Side-chain recognition at the surface of Immunity protein 51

A binder for this site on Immunity protein 51 had to meet two kinds of chemistry at once. Aliphatic and aromatic side chains, which favor burial, lay among carboxylates and backbone groups, which give up their water readily only when offered a polar partner. The variants of a 94-residue minibinder were ranked against this surface. All structures and binding outcomes described here were computed, and none was measured.

Target sequence: MAVWQFDLAFAHGSAKASWHPSSRSDVMHYLASRVGPSTPMLEGWRYFGDEAHNCIDMVSDPDGHYELHARLDACATETDHFIDVVCDVAHALGCEFFSAELAALLPPRSRALKDALQRSTAWRFALDPEGFDTDA

Starting binder: NKIYRLVIRAKLGKKPLPIFVNYVYGKFFVNIDGKVKKMTQEEFKEKVEELIEKYSKDPNFKLYKFDGNKGKEVTKEEFLEVVDEIIKDYEKNQ

This is the structural model for those sequences.
């Protein structure tokens, strides 16, 4: 992911959510309807939406189980709307979010995701790309 | 002013976990599992070589260069040529 992107794992409690391969077709259809058509990237990895900006990644293991991750573009004006879509998806899937960067569990509410984005490295980069420092 | 986006396909546990290797606005970044670290030029060169060596034995190991939204699988030689191009761009703008 790019430095302006903030990653959120779809989660059940403190654990990343993982789904059985039998559900993949239904979940892919749903994500395509809400976010846009999927694009394969690598074996076991595809994304829905815009890989350089706002998207949802589907990452599969060799057994065919998969995880979902949202990537939020801290630089884009449309990210507020995408946050709403991501929260709708989480509600539909019975999920909340986990941020590895923040070491935090986040409820599937748009304000919580917006506040988390504003605490992210991606946000600090977006505010001042030329002066950005990870230790600031 | 150049942006380079590279991916090292890696494995963490049972799943593929892409490692993002970025050069943006003259700065070097490596992102693993959603954790980004800014690096010096020397740290970047060493980290890239370390990651390639660590994962090159993995049958799922692959290298990619991104041009906008489109990723293209590249050979190790092609990948390292891009890394050299990045380093030259950095040095030119110092």
């Amino acid at each position: 992911m790019a430095v302006w992107q903030f990653d959120l794992a779809f989660a059940h409690g403190s654990a990343k959510a993982s789904w059985h391969p039998s559900s993949r077709s239904d979940v892919m259809h749903y994500l395509a309807s809400r976010v846009g058509p999927s694009t394969p990237m690598l074996e076991g990895w595809r994304y829905f939406g815009d890989e350089a900006h706002n998207c949802i990644d589907m990452v599969s293991d060799p057994d065919g189980h998969y995880e979902l991750h949202a990537r939020l573009d801290a630089c884009a004006t449309e990210t507020d709307h995408f946050i709403d879509v991501v929260c709708d998806v989480a509600h539909a899937l019975g999920c909340e979010f986990f941020s590895a960067e923040l070491a935090a569990l986040l409820p599937p509410r748009s304000r919580a995701l917006k506040d988390a984005l504003q605490r992210s490295t991606a946000w600090r980069f977006a505010l001042d790309p030329e002066g950005f420092d990870t230790d600031a | 002013n150049k942006i380079y986006r590279l991916v090292i396909r890696a494995k963490l546990g049972k799943k593929p976990l892409p490692i993002f290797v970025n050069y943006v606005y003259g700065k070097f970044f490596v992102n693993i599992d959603g954790k980004v670290k800014k690096m010096t030029q020397e740290e970047f060169k060493e980290k890239v070589e370390e990651l390639i060596e660590k994962y090159s034995k993995d049958p799922n190991f692959k290298l990619y260069k991104f041009d906008g939204n489109k990723g293209k699988e590249v050979t190790k030689e092609e990948f390292l040529e891009v890394v050299d191009e990045i380093i030259k761009d950095y040095e030119k703008n110092q």

Each step made one or more substitutions in the baseline, meaning the best binder up to that point, and was judged against it.

Applied to the starting baseline, Lys14→Arg was predicted to be binding-neutral. This loop lysine had only grazed the target's Asp61, Pro62 and Asp63, whereas arginine formed a salt bridge with Asp63. A surface ion pair may do little more than repay the cost of shedding water, and binder Pro16 also lost its packing on target Ser60. Lysine stayed.

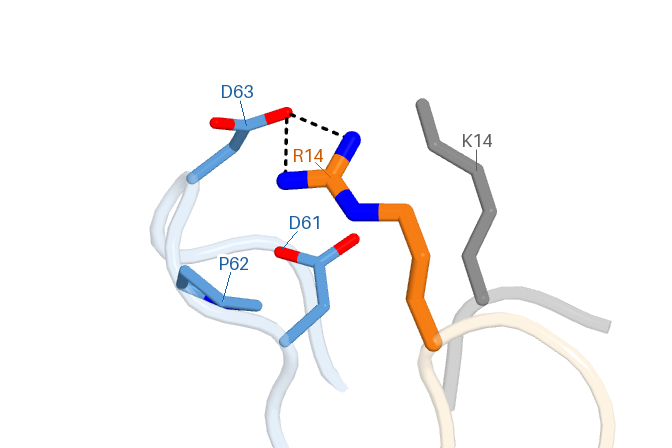
Lys14→Arg beside target Asp61, Pro62 and Asp63, with the old side chain gray, the new one orange and the target's residues blue. Only one of the repeated predictions is pictured each time, with dashes for its possible hydrogen bonds; the text follows the consensus of the predictions, so the two can differ.

Set against the baseline, Phe29→Met was predicted to bind worse. From the third strand, the phenylalanine had packed on target Val3 and Phe132. The variant could not be placed reliably, so its contacts were unknown, but a flexible thioether plausibly made a poor replacement for a flat, rigid ring. Phenylalanine was retained.

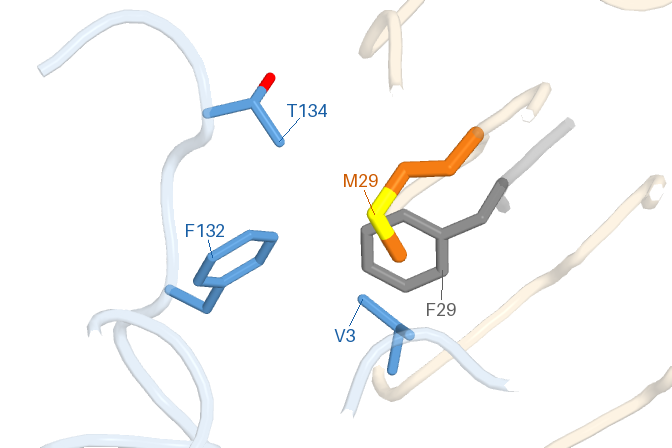
Phe29→Met with target Val3, Phe132 and Thr134.

As a result of Lys27→Arg/Asn69→Leu, computed affinity decreased. Lys27, on the third strand, had hydrogen-bonded to the backbone of target Pro129 and Glu130, and the loop residue Asn69 to target Asp50. Arginine changes the donor geometry and leucine has no side-chain donor, but no dependable structure emerged, and neither substitution could be blamed alone. Both were dropped.

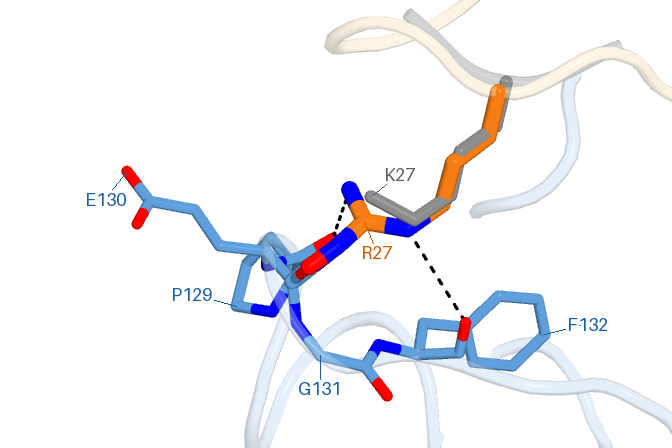
Lys27→Arg with target Pro129, Glu130, Gly131 and Phe132.

By the model's reckoning, the Arg5→Lys variant was a weaker binder than the baseline. This first-strand arginine had formed a salt bridge with target Glu51 while lying near the like charge of target Arg71. The variant's binding geometry was uncertain. Since lysine preserved the charge, the reach or shape of the guanidinium group probably mattered, and arginine stayed.

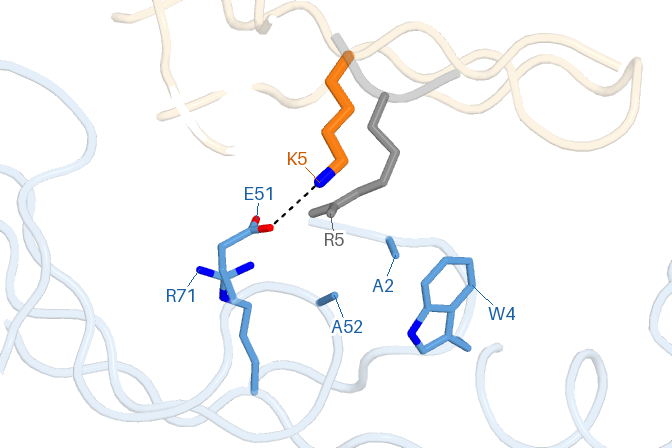
Arg5→Lys among target Ala2, Trp4, Glu51, Ala52 and Arg71.

Introduced into the baseline, Asp33→Pro disfavored binding in the model and was discarded. The loop aspartate had merely brushed target Ala100, and the variant had no trustworthy placement, so contacts did not explain the loss. Proline restricts the backbone and lacks an amide hydrogen, which may have disturbed the loop.

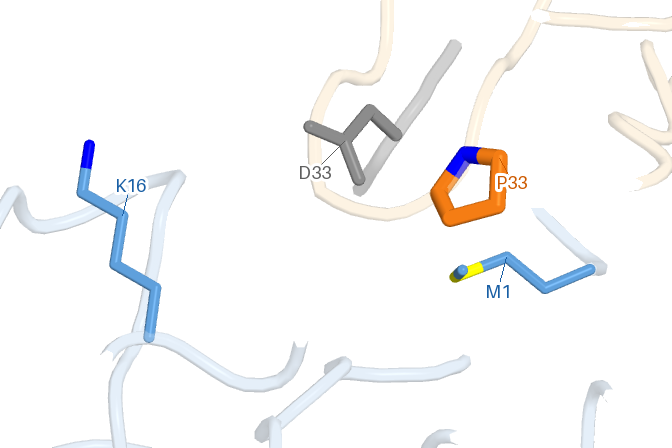
Asp33→Pro with target Met1 and Lys16.

Compared with the baseline, Pro18→Phe was predicted to bind far better. Proline, in the second strand, had rested on target Trp45, and phenylalanine engaged both that residue and target Leu42. The larger ring probably covered this hydrophobic patch more fully, and it may also have suited the strand better. Elsewhere, binder Asn69 gained a hydrogen bond to target Tyr47 and packing on target Glu51. The variant became the baseline.

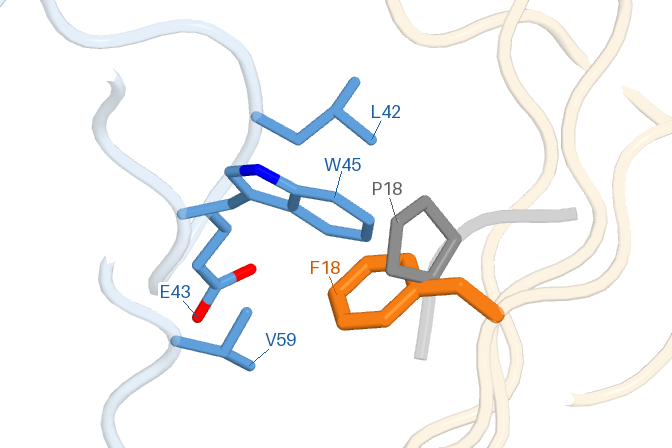
Pro18→Phe with target Leu42, Glu43, Trp45 and Val59.

With Asn31→Ile, predicted affinity increased greatly. The third-strand asparagine had scarcely reached target Met1, whereas isoleucine packed on Met1 and its neighbor Ala2. Binder Asn22 also gained a hydrogen bond to the backbone of target Val3. A branched hydrocarbon, well suited to a strand, apparently matched the target's nonpolar N-terminal residues better than an amide did. Ile31 was carried forward.

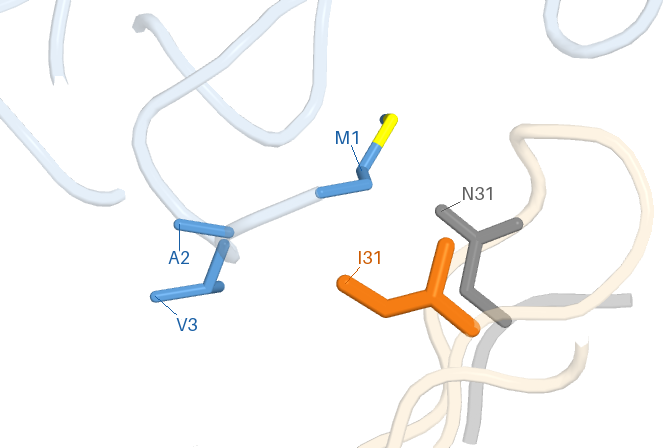
Asn31→Ile with target Met1, Ala2 and Val3.

The model judged the Phe20→Val variant a weaker binder than the baseline. Phenylalanine had reached from the second strand to both Met1 and Trp45 of the target, and valine kept only Met1. Binder Asn22 also lost its hydrogen bond to the backbone of that methionine. Valine seemed too short to span the gap, despite being hydrophobic, and was not kept.

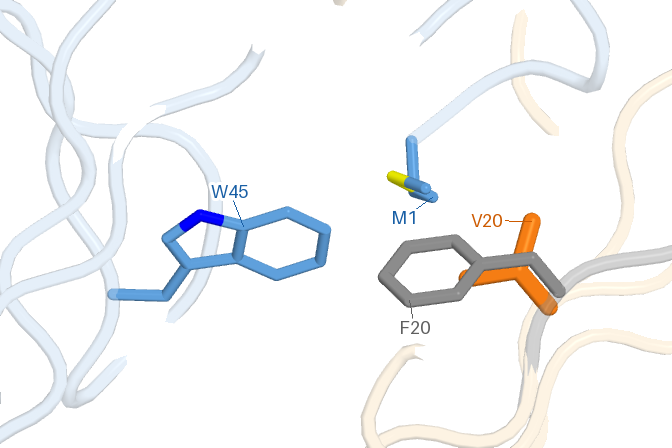
Phe20→Val with target Met1 and Trp45.

Applied together, Asn69→Arg/Gly71→Leu favored binding in the prediction. In this baseline, both original residues had made only marginal contact. Arg69 formed a salt bridge with target Asp50, packed on target Ala52 and hydrogen-bonded to target His53, while Leu71, on the sixth strand, packed on target Met41, Leu42 and Trp45. Either the charge pairing or the added nonpolar burial could have supplied the gain, and the pair entered the baseline together.

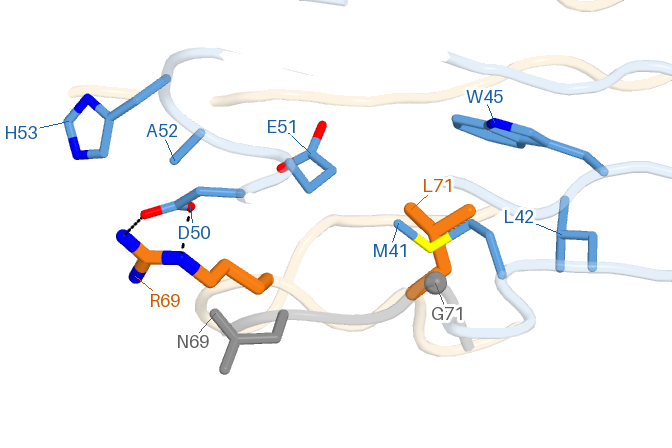
Asn69→Arg/Gly71→Leu with target Met41, Leu42, Trp45, Asp50, Ala52 and His53.

Relative to that baseline, Ile31→Tyr/Asp33→Tyr was computed to be about equivalent. Tyr31 preserved the packing on target Met1 and Ala2 and added hydrogen bonds to the backbone of target Ala2 and Val3. Asp33 had by now acquired a salt bridge with target Lys16, which Tyr33 exchanged for a glancing contact with target Ala100. Gain and loss may have cancelled, and neither tyrosine was adopted.

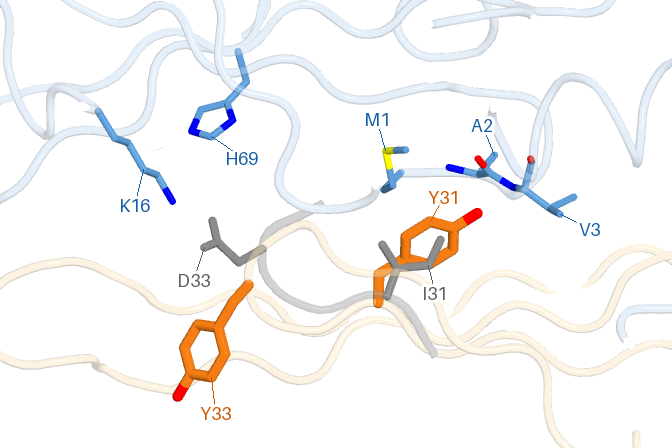
Ile31→Tyr/Asp33→Tyr with target Met1, Ala2, Val3, Lys16 and His69.

After Lys14→Arg/Phe20→Tyr, modelled affinity held. Lys14 already paired with target Asp63 in this baseline, and arginine added a salt bridge with target Asp61 and a hydrogen bond to target His65. Tyr20 packed on target Met1 and Trp45 as phenylalanine had, suggesting that either ring could serve. The new polar contacts brought no net benefit, perhaps partly because binder Asp33 lost its bridge to target Lys16. The baseline stood.

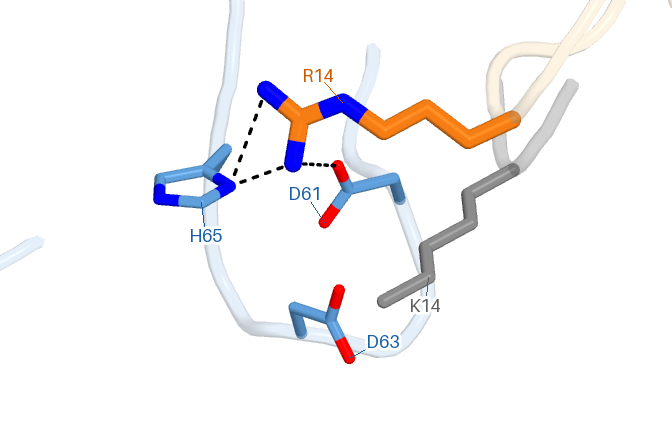
Lys14→Arg with target Asp61, Asp63 and His65.

By the model's estimate, the Arg5→Leu/Lys27→Ile variant was a far weaker binder than the baseline. Hydrocarbon side chains could reproduce neither the salt bridge from Arg5 to target Glu51 nor the hydrogen bond from Lys27 to the backbone of target Glu130. Losing these was a plausible cause, although the complex could not be modelled with confidence and the substitutions were not tested separately. The pair was rejected.

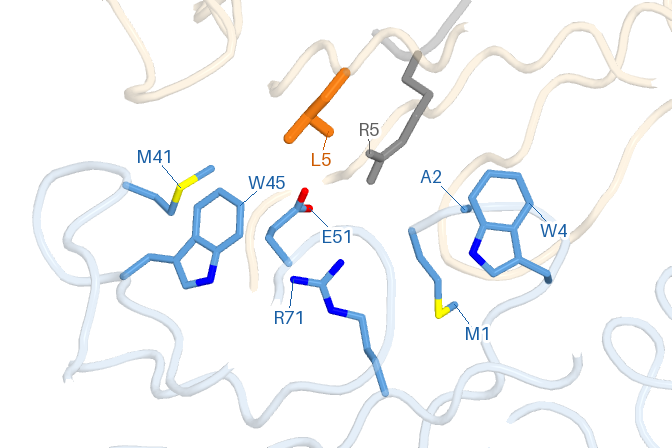
Arg5→Leu among target residues including Ala2, Trp4, Glu51 and Arg71.

Made in the same baseline, Lys14→Asn/Lys38→Leu was neutral for predicted binding. Asn14 replaced the salt bridge to target Asp63 with a hydrogen bond. On the fourth strand, Lys38 had packed on target Phe132 and Thr134, and leucine packed on target Phe132 and Asp133. Neither positive charge appeared essential when similar contacts remained, but the lysines were left in place.

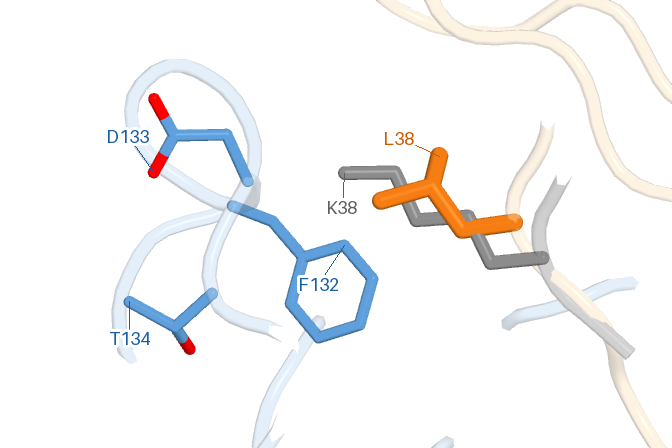
Lys38→Leu with target Phe132, Asp133 and Thr134.

Against the baseline, Val24→Trp was predicted to bind far worse. The second-strand valine had packed on target Val3 and Phe125. Tryptophan kept Phe125 but traded Val3 for target Pro129. Meanwhile binder Tyr25 lost its packing on target Phe125 and Pro129, and binder Lys27 came away from target Phe132. The bulky indole seemed to make its contacts by displacing its neighbors, and valine was retained.

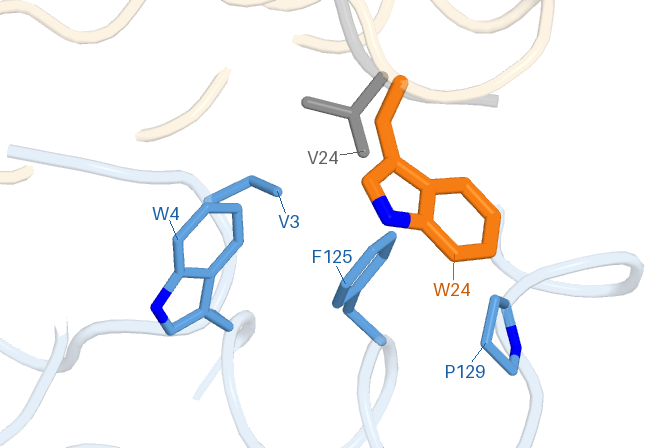
Val24→Trp with target Val3, Trp4, Phe125 and Pro129.

As a result of Tyr64→Ala/Arg69→Thr, computed affinity increased. Ala64, on the fifth strand, still packed on target Leu42, while Thr69 gave up arginine's contacts and only skimmed target Met41, Glu51 and Ala52. These local changes did not explain the gain. However, binder Arg9 now packed on target Leu42 and Glu43 and hydrogen-bonded to the latter's backbone, so the smaller side chains may have let it settle closer. Both substitutions were carried forward, with their separate contributions unresolved.

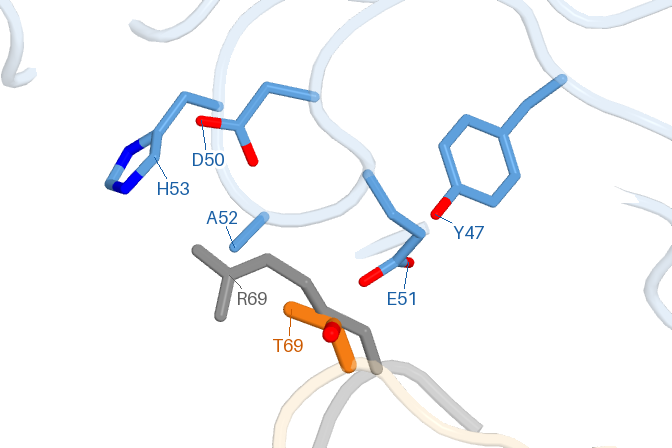
Arg69→Thr with target Tyr47, Asp50, Glu51, Ala52 and His53.

The model rated the Phe18→Pro/Leu71→Gly variant a weaker binder than the new baseline. Phe18 had covered target Leu42, Trp45 and Val59, of which proline retained only Trp45. Leu71 had packed on target Met41 and Leu42, and glycine hardly reached Met41. Binder Lys14 and Lys15 also lost their salt bridges. Returning to the starting residues probably uncovered part of the hydrophobic patch, and the baseline was unchanged.

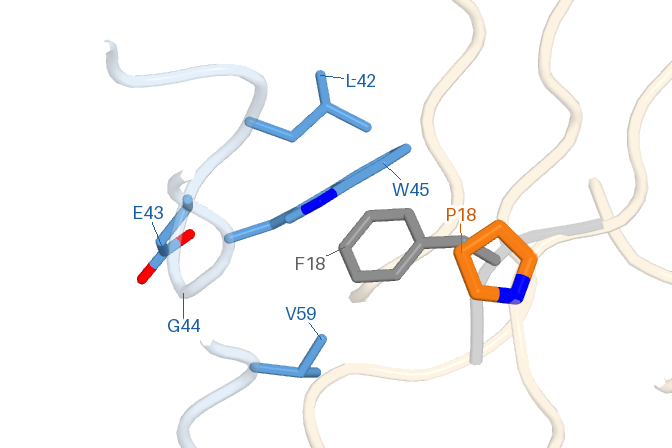
Phe18→Pro with target Leu42, Glu43, Gly44, Trp45 and Val59.

Applied to the baseline, Lys15→Arg left predicted binding about the same. At this second-strand position, each side chain packed on target Glu67 and formed a salt bridge with it. Either long cation apparently sufficed, in contrast to binder position 5, and lysine stayed.

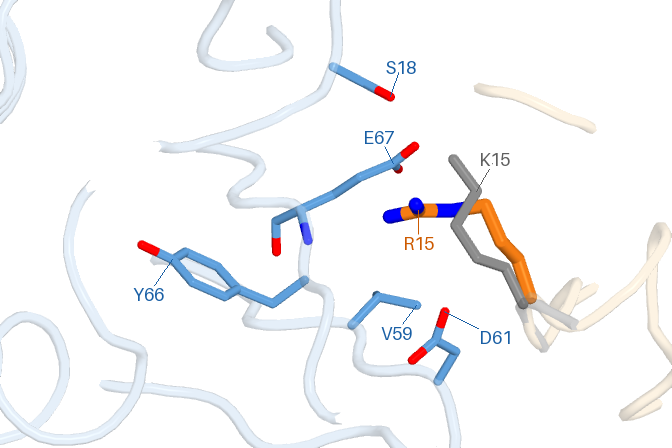
Lys15→Arg with target Ser18, Val59, Asp61, Tyr66 and Glu67.

The best design of the series differed from the start by Pro18→Phe/Asn31→Ile/Tyr64→Ala/Asn69→Thr/Gly71→Leu. It was predicted to bind far better than the starting binder, and its interface was modelled with confidence.

Final binder: NKIYRLVIRAKLGKKPLFIFVNYVYGKFFVIIDGKVKKMTQEEFKEKVEELIEKYSKDPNFKLAKFDGTKLKEVTKEEFLEVVDEIIKDYEKNQ

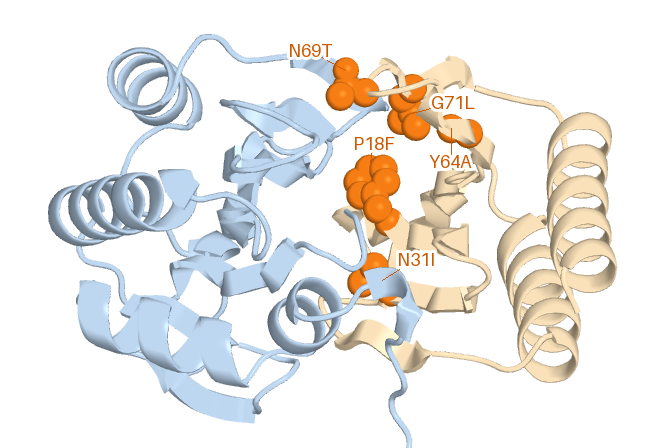
The whole final complex, with the target pale blue, the binder pale orange and the side chains that differ from the start as orange spheres.

The predictions chiefly favored fitted nonpolar cover for two parts of the target. The patch around target Leu42 and Trp45 preferred phenylalanine at binder position 18, with Leu71 alongside, although that leucine was assessed only in paired substitutions. The target's N-terminal residues preferred isoleucine to asparagine at binder position 31, and an aromatic ring at position 20 linked the two regions. Beside target Val3, Phe125 and Phe132, the favored binder residues were a compact valine at 24 and phenylalanine at 29.

Among the binder's polar residues, the predictions favored keeping Arg5 opposite target Glu51 and, on the less direct evidence of paired substitutions, Lys27 against the backbone of target Glu130. Binder positions 14, 15 and 38 tolerated the alternatives tried, and small residues at 64 and 69 were favored jointly. Extra salt bridges were no dependable route to higher predicted affinity. The changes to avoid were proline at 18 or 33, a residue as bulky as tryptophan at 24, loss of the ring at 20 or 29, and replacement of Arg5, even by lysine.